The binder covered one face of the last helix of Mediator of RNA polymerase II transcription subunit 21 from Zymoseptoria tritici, together with a nearby loop. That surface mixed exposed leucines and methionines with charged side chains. All structures and outcomes here were computed, so real binding may differ.

Target sequence: MDITDAPRTPPEADEREQYSQCVALIGERMFDDAVLLLRNLVAELEGRDRNAIPSKEFMLQEIGALRLLVHGLEGLGRDEEARRKEEEVEMKQLQLELMG

Starting binder, a 71-residue minibinder: DRKLLKKLLKIAYNKIKENPGLSDDEIIDELLAILESYLPDDLTKKEIDDFRKLVRQAFKMAKKVYRFKRQ

Folding the sequences together gives this model.
Amino acid sequence: MDITDAPRTPPEADEREQYSQCVALIGERMFDDAVLLLRNLVAELEGRDRNAIPSKEFMLQEIGALRLLVHGLEGLGRDEEARRKEEEVEMKQLQLELMG
Amino acid sequence: DRKLLKKLLKIAYNKIKENPGLSDDEIIDELLAILESYLPDDLTKKEIDDFRKLVRQAFKMAKKVYRFKRQ
Repeated sequence: MDITDAPRTPPEADEREQYSQCVALIGERMFDDAVLLLRNLVAELEGRDRNAIPSKEFMLQEIGALRLLVHGLEGLGRDEEARRKEEEVEMKQLQLELMG
Repeated sequence: DRKLLKKLLKIAYNKIKENPGLSDDEIIDELLAILESYLPDDLTKKEIDDFRKLVRQAFKMAKKVYRFKRQ
């Protein structure tokens, strides 16, 4: 019998669930909650990407989370911060293009 | 400018690919020396520093692409 205290959710599965939760929060216009979770999600994705073999899938996940963070920041009227995050998205898109 | 960054990425990527025996710092120094020679003479110190930061950023991005393609 495998004795694990609880099912271990793979980091990618946890992050996918967190993303879905943030989508729901934005749909409910709970932008403060969404931005808080999205900052954590982006930090976790970027940290994992930094330590992993380069992957287009990681970059797509980062781009998706960053775009959702931009929507949340715009919802709060934090337009300058949203603009800076949009610049991050554009840079990752260029990198992804070069990866082919 | 997106077009400028894209050109810098391609230039940096090709330098990395063509110089497997050079360290990252050696390649970056060569990129900076070459690319700065094309800059207008009337740029401020801040503008030159910003350009150098952009070149270093382009190198880091290109290095990741290079590693991806070799795995």

The binder's first helix lay against the target's L94, E97 and L98, and its third ran from the target's M91 to M99 and the loop around P54. Each round edited the reference, meaning the best design so far.

## Round 1

The edits were Q to Y at position 57 and F to L at 68. Q57 had rested on the target's M91, and F68 on its P54, K56 and M99. Of the two designs, the reference was the better predicted binder. The variant had no reliable placement, so any explanation is tentative, but leucine may have covered less than the ring did.

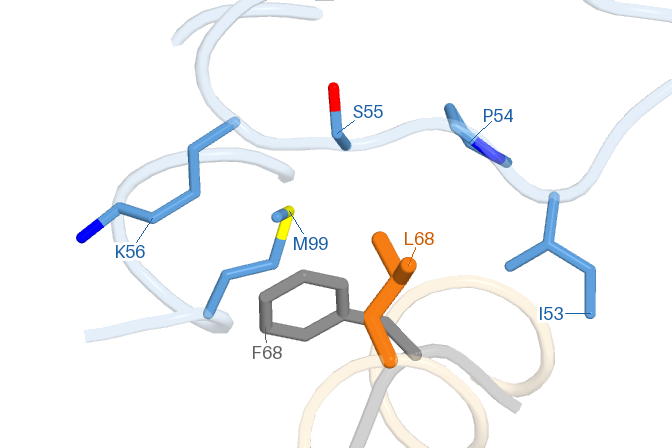
F to L at 68 near the target's P54, K56 and M99, with the old side chain gray, the new orange and target residues blue. These views use one predicted model apiece and draw its polar contacts as dashes; the text follows the consensus of the predictions, so the two can differ.

## Round 2

R became K at position 2, Q became F at 57, and K became I at 64. R2 had touched the target's L94 and paired with E97, Q57 had met M91, and K64 had bridged to D49 beside P54 and M99. With these in the sequence, expected affinity was lower. No dependable complex emerged, though a second ring at 57 hinted that aromatics fit poorly there.

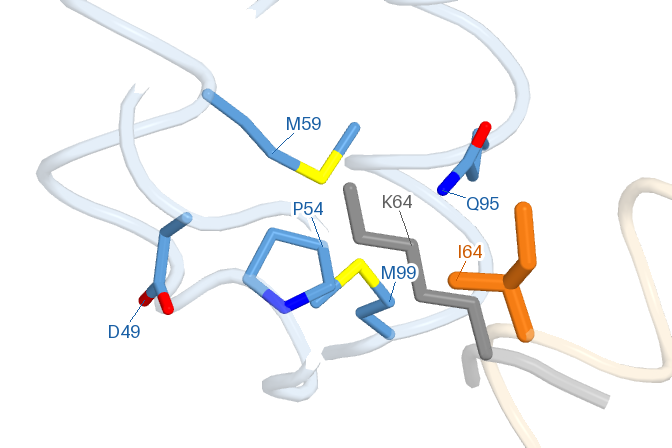
K to I at 64 near the target's D49, P54 and M99.

## Round 3

This round changed K to R at position 6, Y to F at 13, and Q to E at 71. K6 had contacted the target's L94 and E97, Y13 had grazed L98, and Q71 had touched I53 and hydrogen-bonded to the P54 backbone. Modelling suggested poorer binding. The placement was uncertain, leaving the cause unexplained.

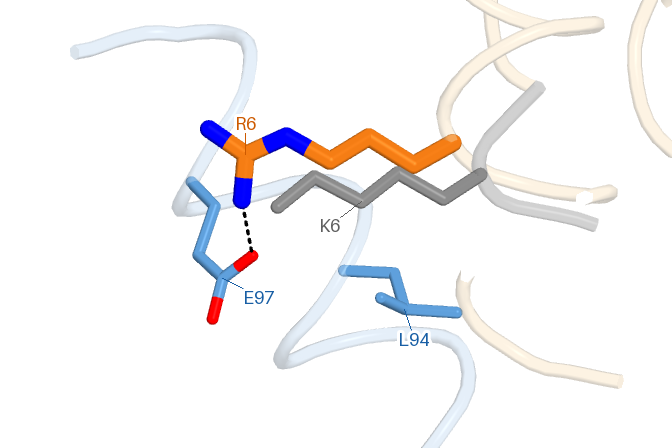
K to R at 6 beside the target's L94 and E97.

## Round 4

The edits were R to K at position 2 and L to I at 5. Both old residues had leaned on the target's L94, and R2 had also paired with E97. Built from the reference, this variant was predicted to be the weaker binder. It found no convincing position. Even conservative swaps can matter, since lysine offers fewer hydrogen bonds than arginine and isoleucine branches closer to the backbone than leucine.

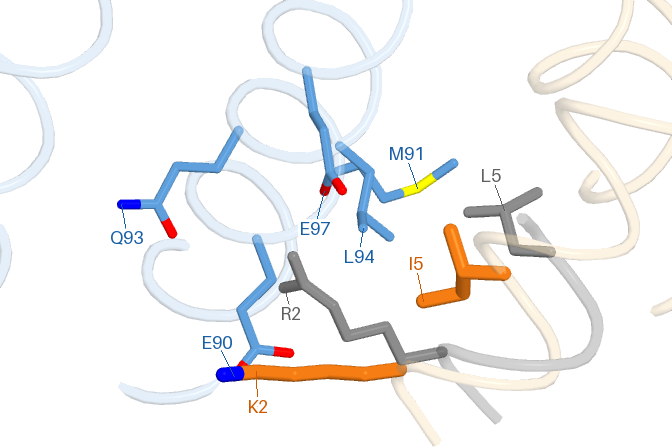
R to K at 2 and L to I at 5 near the target's L94 and E97.

## Round 5

K became N at position 6, K became V at 10, and V became Y at 65. K6 had met the target's L94 and E97, K10 had brushed L98, and V65 had sat against L98 and M99. With these edits, computed affinity fell. The docking was unreliable, but tyrosine may have been too bulky for 65.

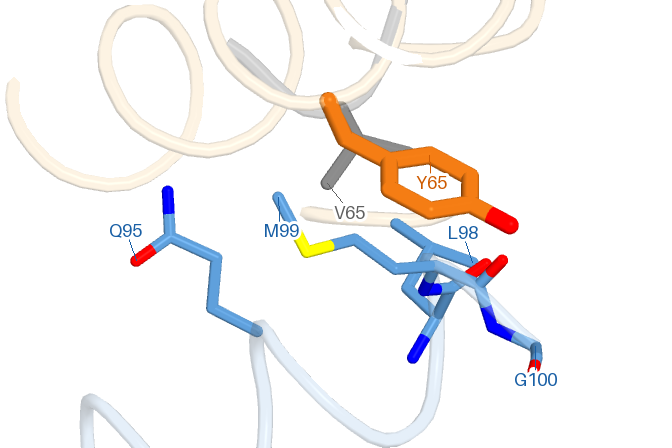
V to Y at 65, overlaid on the reference's pose, near the target's L98 and M99.

## Round 6

The edits were K to P at position 64 and V to M at 65. K64 had reached the target's D49, P54 and M99, and V65 its L98 and M99. Between variant and reference, the prediction favored the reference. No trustworthy arrangement appeared. Proline lacks the backbone hydrogen that helices rely on and may have distorted the third helix.

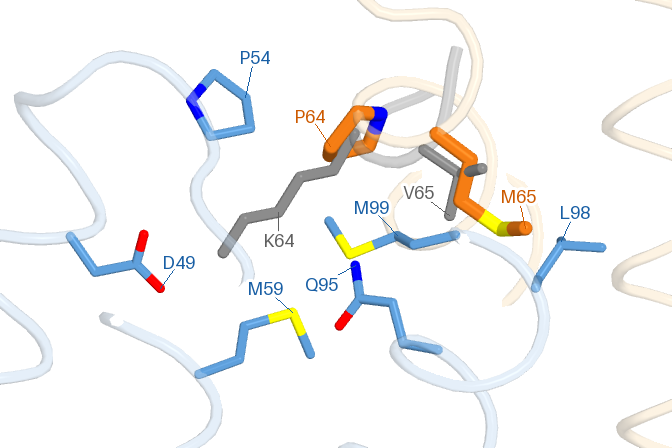
K to P at 64 and V to M at 65, overlaid on the reference's pose, near the target's D49, P54, L98 and M99.

## Round 7

M became H at position 61, V became I at 65, and F became Y at 68. M61 had touched the target's M91 and Q95, with a backbone hydrogen bond to the latter. V65 had met L98 and M99, and F68 had covered P54, K56 and M99. Once these edits were in, expected affinity was higher, and the variant became the reference.

H61 touched the target's M91, K92 and Q95 and hydrogen-bonded to Q95. I65 also reached Q95, while Y68 kept the old ring's partners. The binder's L9 gained the target's M91, and its K64 met Q95 but came near the like-charged K92. Fuller packing plausibly helped, though no edit could take sole credit.

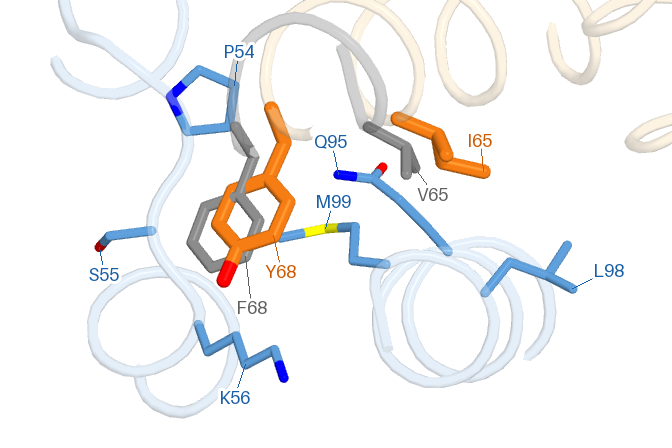
F to Y at 68 and V to I at 65 against the target's P54, K56, Q95, L98 and M99.

## Round 8

This round changed K to V at position 6, L to S at 54, and A to L at 58. K6 had contacted the target's L94 and E97, while the other two had only skimmed M91. The calculation suggested poorer binding. V6 kept L94 but lost the E97 salt bridge, S54 had no lasting partner, and L58 still only skimmed M91. The binder's Q57 also lost its packing there, so contacts were apparently shed without compensation.

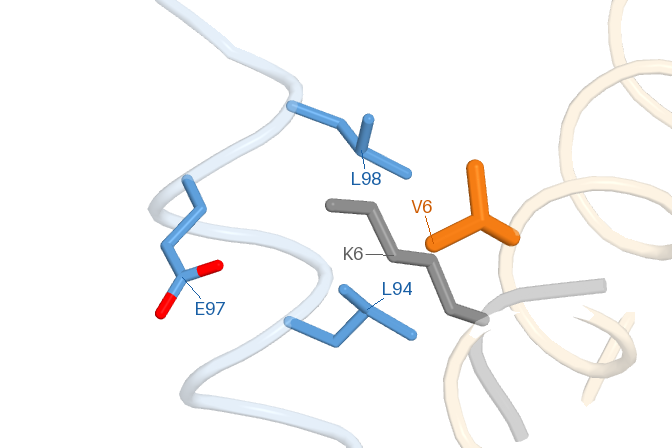
K to V at 6 beside the target's L94, E97 and L98.

## Round 9

H became Y at position 61, I became V at 65, and K became F at 69. H61 had engaged the target's M91, K92 and Q95, and I65 its Q95, L98 and M99. K69 had touched M99 and hydrogen-bonded to the L98 backbone. This variant of the reference was predicted to be a far weaker binder. Its placement was unresolved, but two hydrogen bonds had been put at risk.

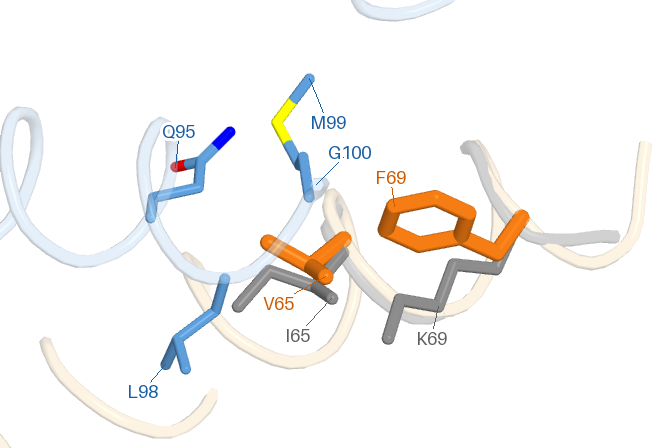
I to V at 65 and K to F at 69, overlaid on the reference's pose, near the target's Q95, L98 and M99.

## Round 10

The edits were D to R at position 50 and K to G at 64. D50 had lacked a steady partner. K64 had bridged to the target's D49 and touched P54 and Q95, close to K92. With this pair, predicted affinity rose sharply, giving a new reference.

R50 just reached the target's E87, G64 grazed P54 and Q95, and Q57 lost its packing on M91. These sparse contacts did not explain the gain. Removing lysine may have relieved crowding and repulsion, while arginine may have suited the acidic E87 better than aspartate.

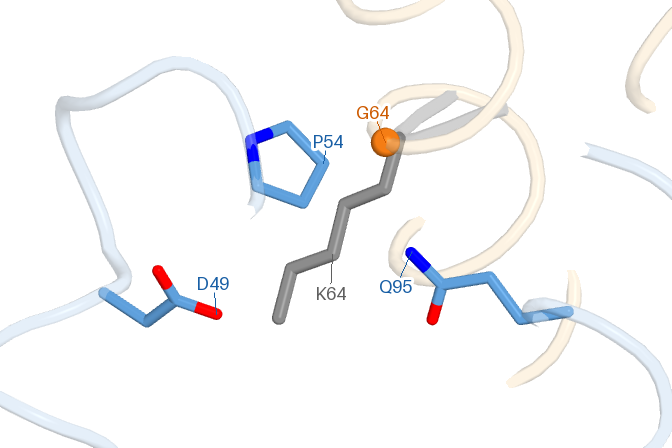
K to G at 64 near the target's D49, P54 and Q95.

## Round 11

L became I at position 9, A became D at 58, and H became K at 61. L9 had spanned the target's M91, L94 and L98, A58 had rested on M91, and H61 had engaged M91, K92 and Q95. Of the two designs, the reference was by far the better predicted binder. The variant had no credible placement. Charges against the greasy M91 and beside the positive K92 were possible culprits.

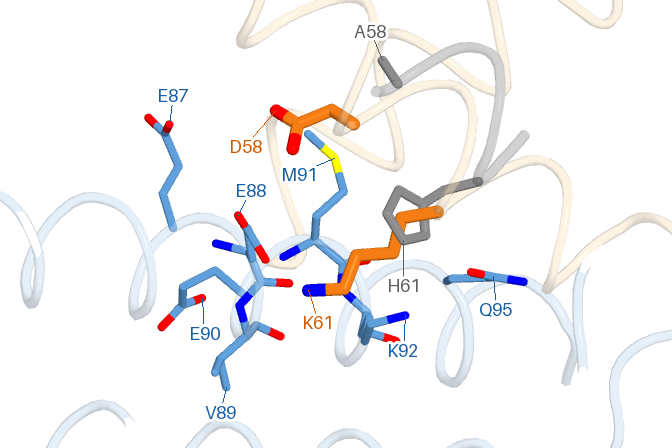
H to K at 61 and A to D at 58, overlaid on the reference's pose, near the target's M91, K92 and Q95.

## Round 12

This round changed L to V at position 9, R to F at 50, and Y to R at 68. L9 had met the target's M91, L94 and L98, R50 had brushed E87, and Y68 had covered I53, P54, K56 and M99. With these in place, expected affinity was much lower. The complex was poorly defined, but valine would have shortened the reach from 9, and arginine at 68 might have repelled the target's K56.

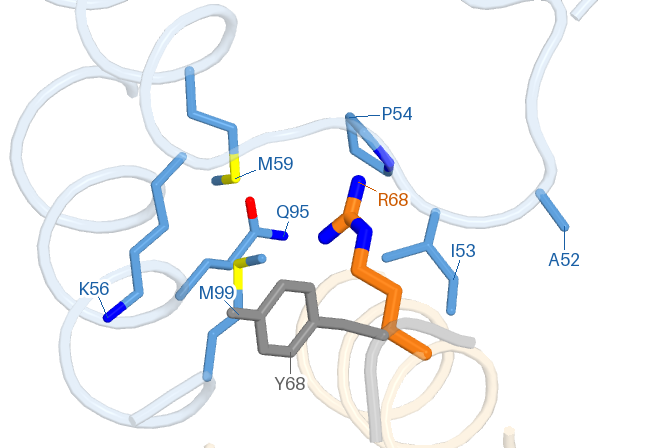
Y to R at 68 near the target's I53, P54, K56 and M99.

## Round 13

The edits were Q to L at position 57 and R to A at 67. Q57 had lightly touched the target's E88 and M91, and R67 had skimmed its loop from R50 to P54. Modelling suggested better binding, and both edits were carried forward.

L57 settled against the target's E88 and M91, and A67 against I53. The binder's L54 left the target's E87, and its R50, bridged to E87, came near the like-charged R84. Leucine probably fitted M91 where the earlier rings had not, and alanine may have let the loop approach.

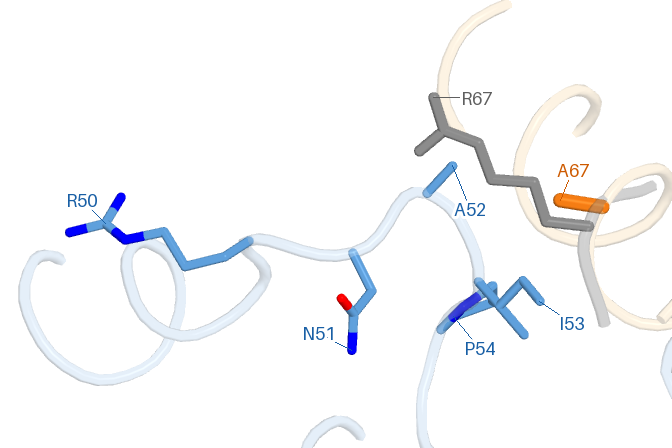
R to A at 67 beside the target's loop from R50 to P54.

## Round 14

L became H at position 5 and R became V at 50. L5 had lain on the target's E90 and M91, and R50 had paired with E87 near R84. Derived from the reference, the variant was a much weaker predicted binder. It had no secure position, perhaps because a nonpolar contact and a salt bridge were given up together.

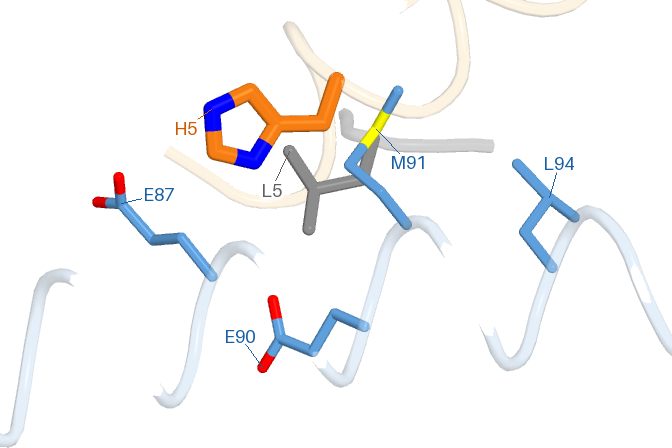
L to H at 5 near the target's E90, M91 and L94.

## Round 15

The edits were L to F at position 5 and I to V at 65. L5 had touched the target's E90 and M91, and I65 its Q95, L98 and M99. With them, computed affinity fell steeply.

F5 met the target's M91 and L94, and V65 kept the same partners. The binder's L9 lost M91, and its Y13 replaced K10 against L98, while its R50 moved away from R84. The ring may have shifted the first helix, though valine could also have packed less fully.

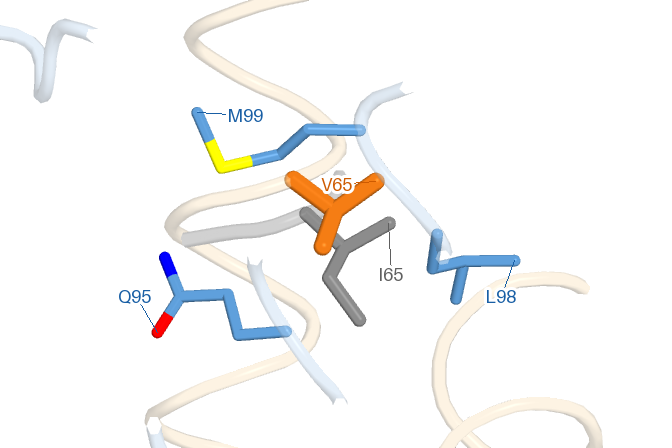
I to V at 65 against the target's Q95, L98 and M99.

## Round 16

L became R at position 5 and A became I at 58. Both old residues had rested on the target's M91, and L5 also on E90. Of the two, the reference was again the better predicted binder. R5 formed salt bridges with the target's E87 and E90, both new residues touched M91, and the binder's R50 left R84. These favorable-looking contacts did not explain the loss, although isoleucine may have crowded 58.

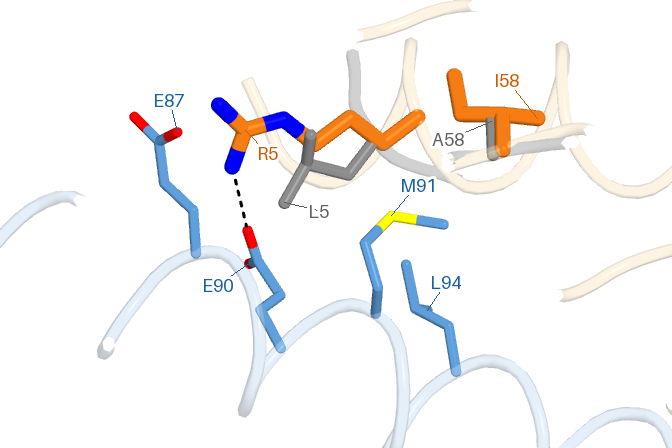
L to R at 5 and A to I at 58 near the target's E87, E90 and M91.

## What the target wants

The best design came from round 13 and combined the edits of rounds 7, 10 and 13. It had a confidently modelled interface and was predicted to bind far better than the start.

Final binder: DRKLLKKLLKIAYNKIKENPGLSDDEIIDELLAILESYLPDDLTKKEIDRFRKLVRLAFKHAKGIYAYKRQ

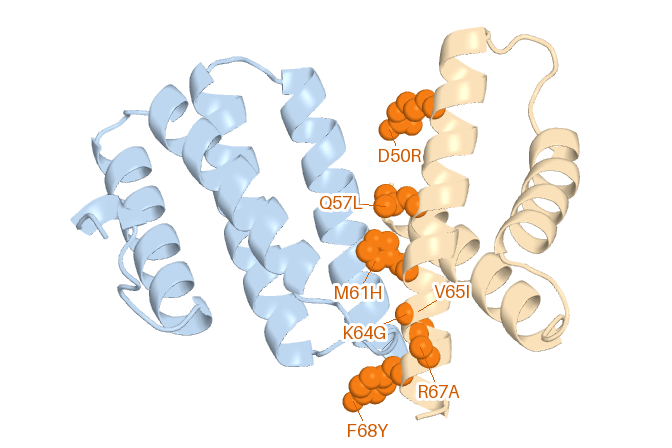
The final complex, with the target pale blue, the binder pale orange and side chains that differ from the start as orange spheres.

Because edits always came in groups, preferences at single positions remain inferences. The predictions favored nonpolar cover for the target's M91, L94, L98 and M99, supplied by leucine at binder positions 5, 9 and 57, alanine at 58 and isoleucine at 65. They also favored histidine at 61 for the target's Q95, an aromatic ring at 68 over its P54, and very small residues at 64 and 67. Around the edges, the binder's R2 and R50 paired with the target's E97 and E87, its K6 lay on L94, and its K69 bonded to the L98 backbone.

The predictions argued against replacing L5 or L9, placing rings at 57, enlarging 58, putting proline in the third helix, or bringing positive charge toward the target's K56 and K92. Overall, they favored a close fit of shape over extra salt bridges.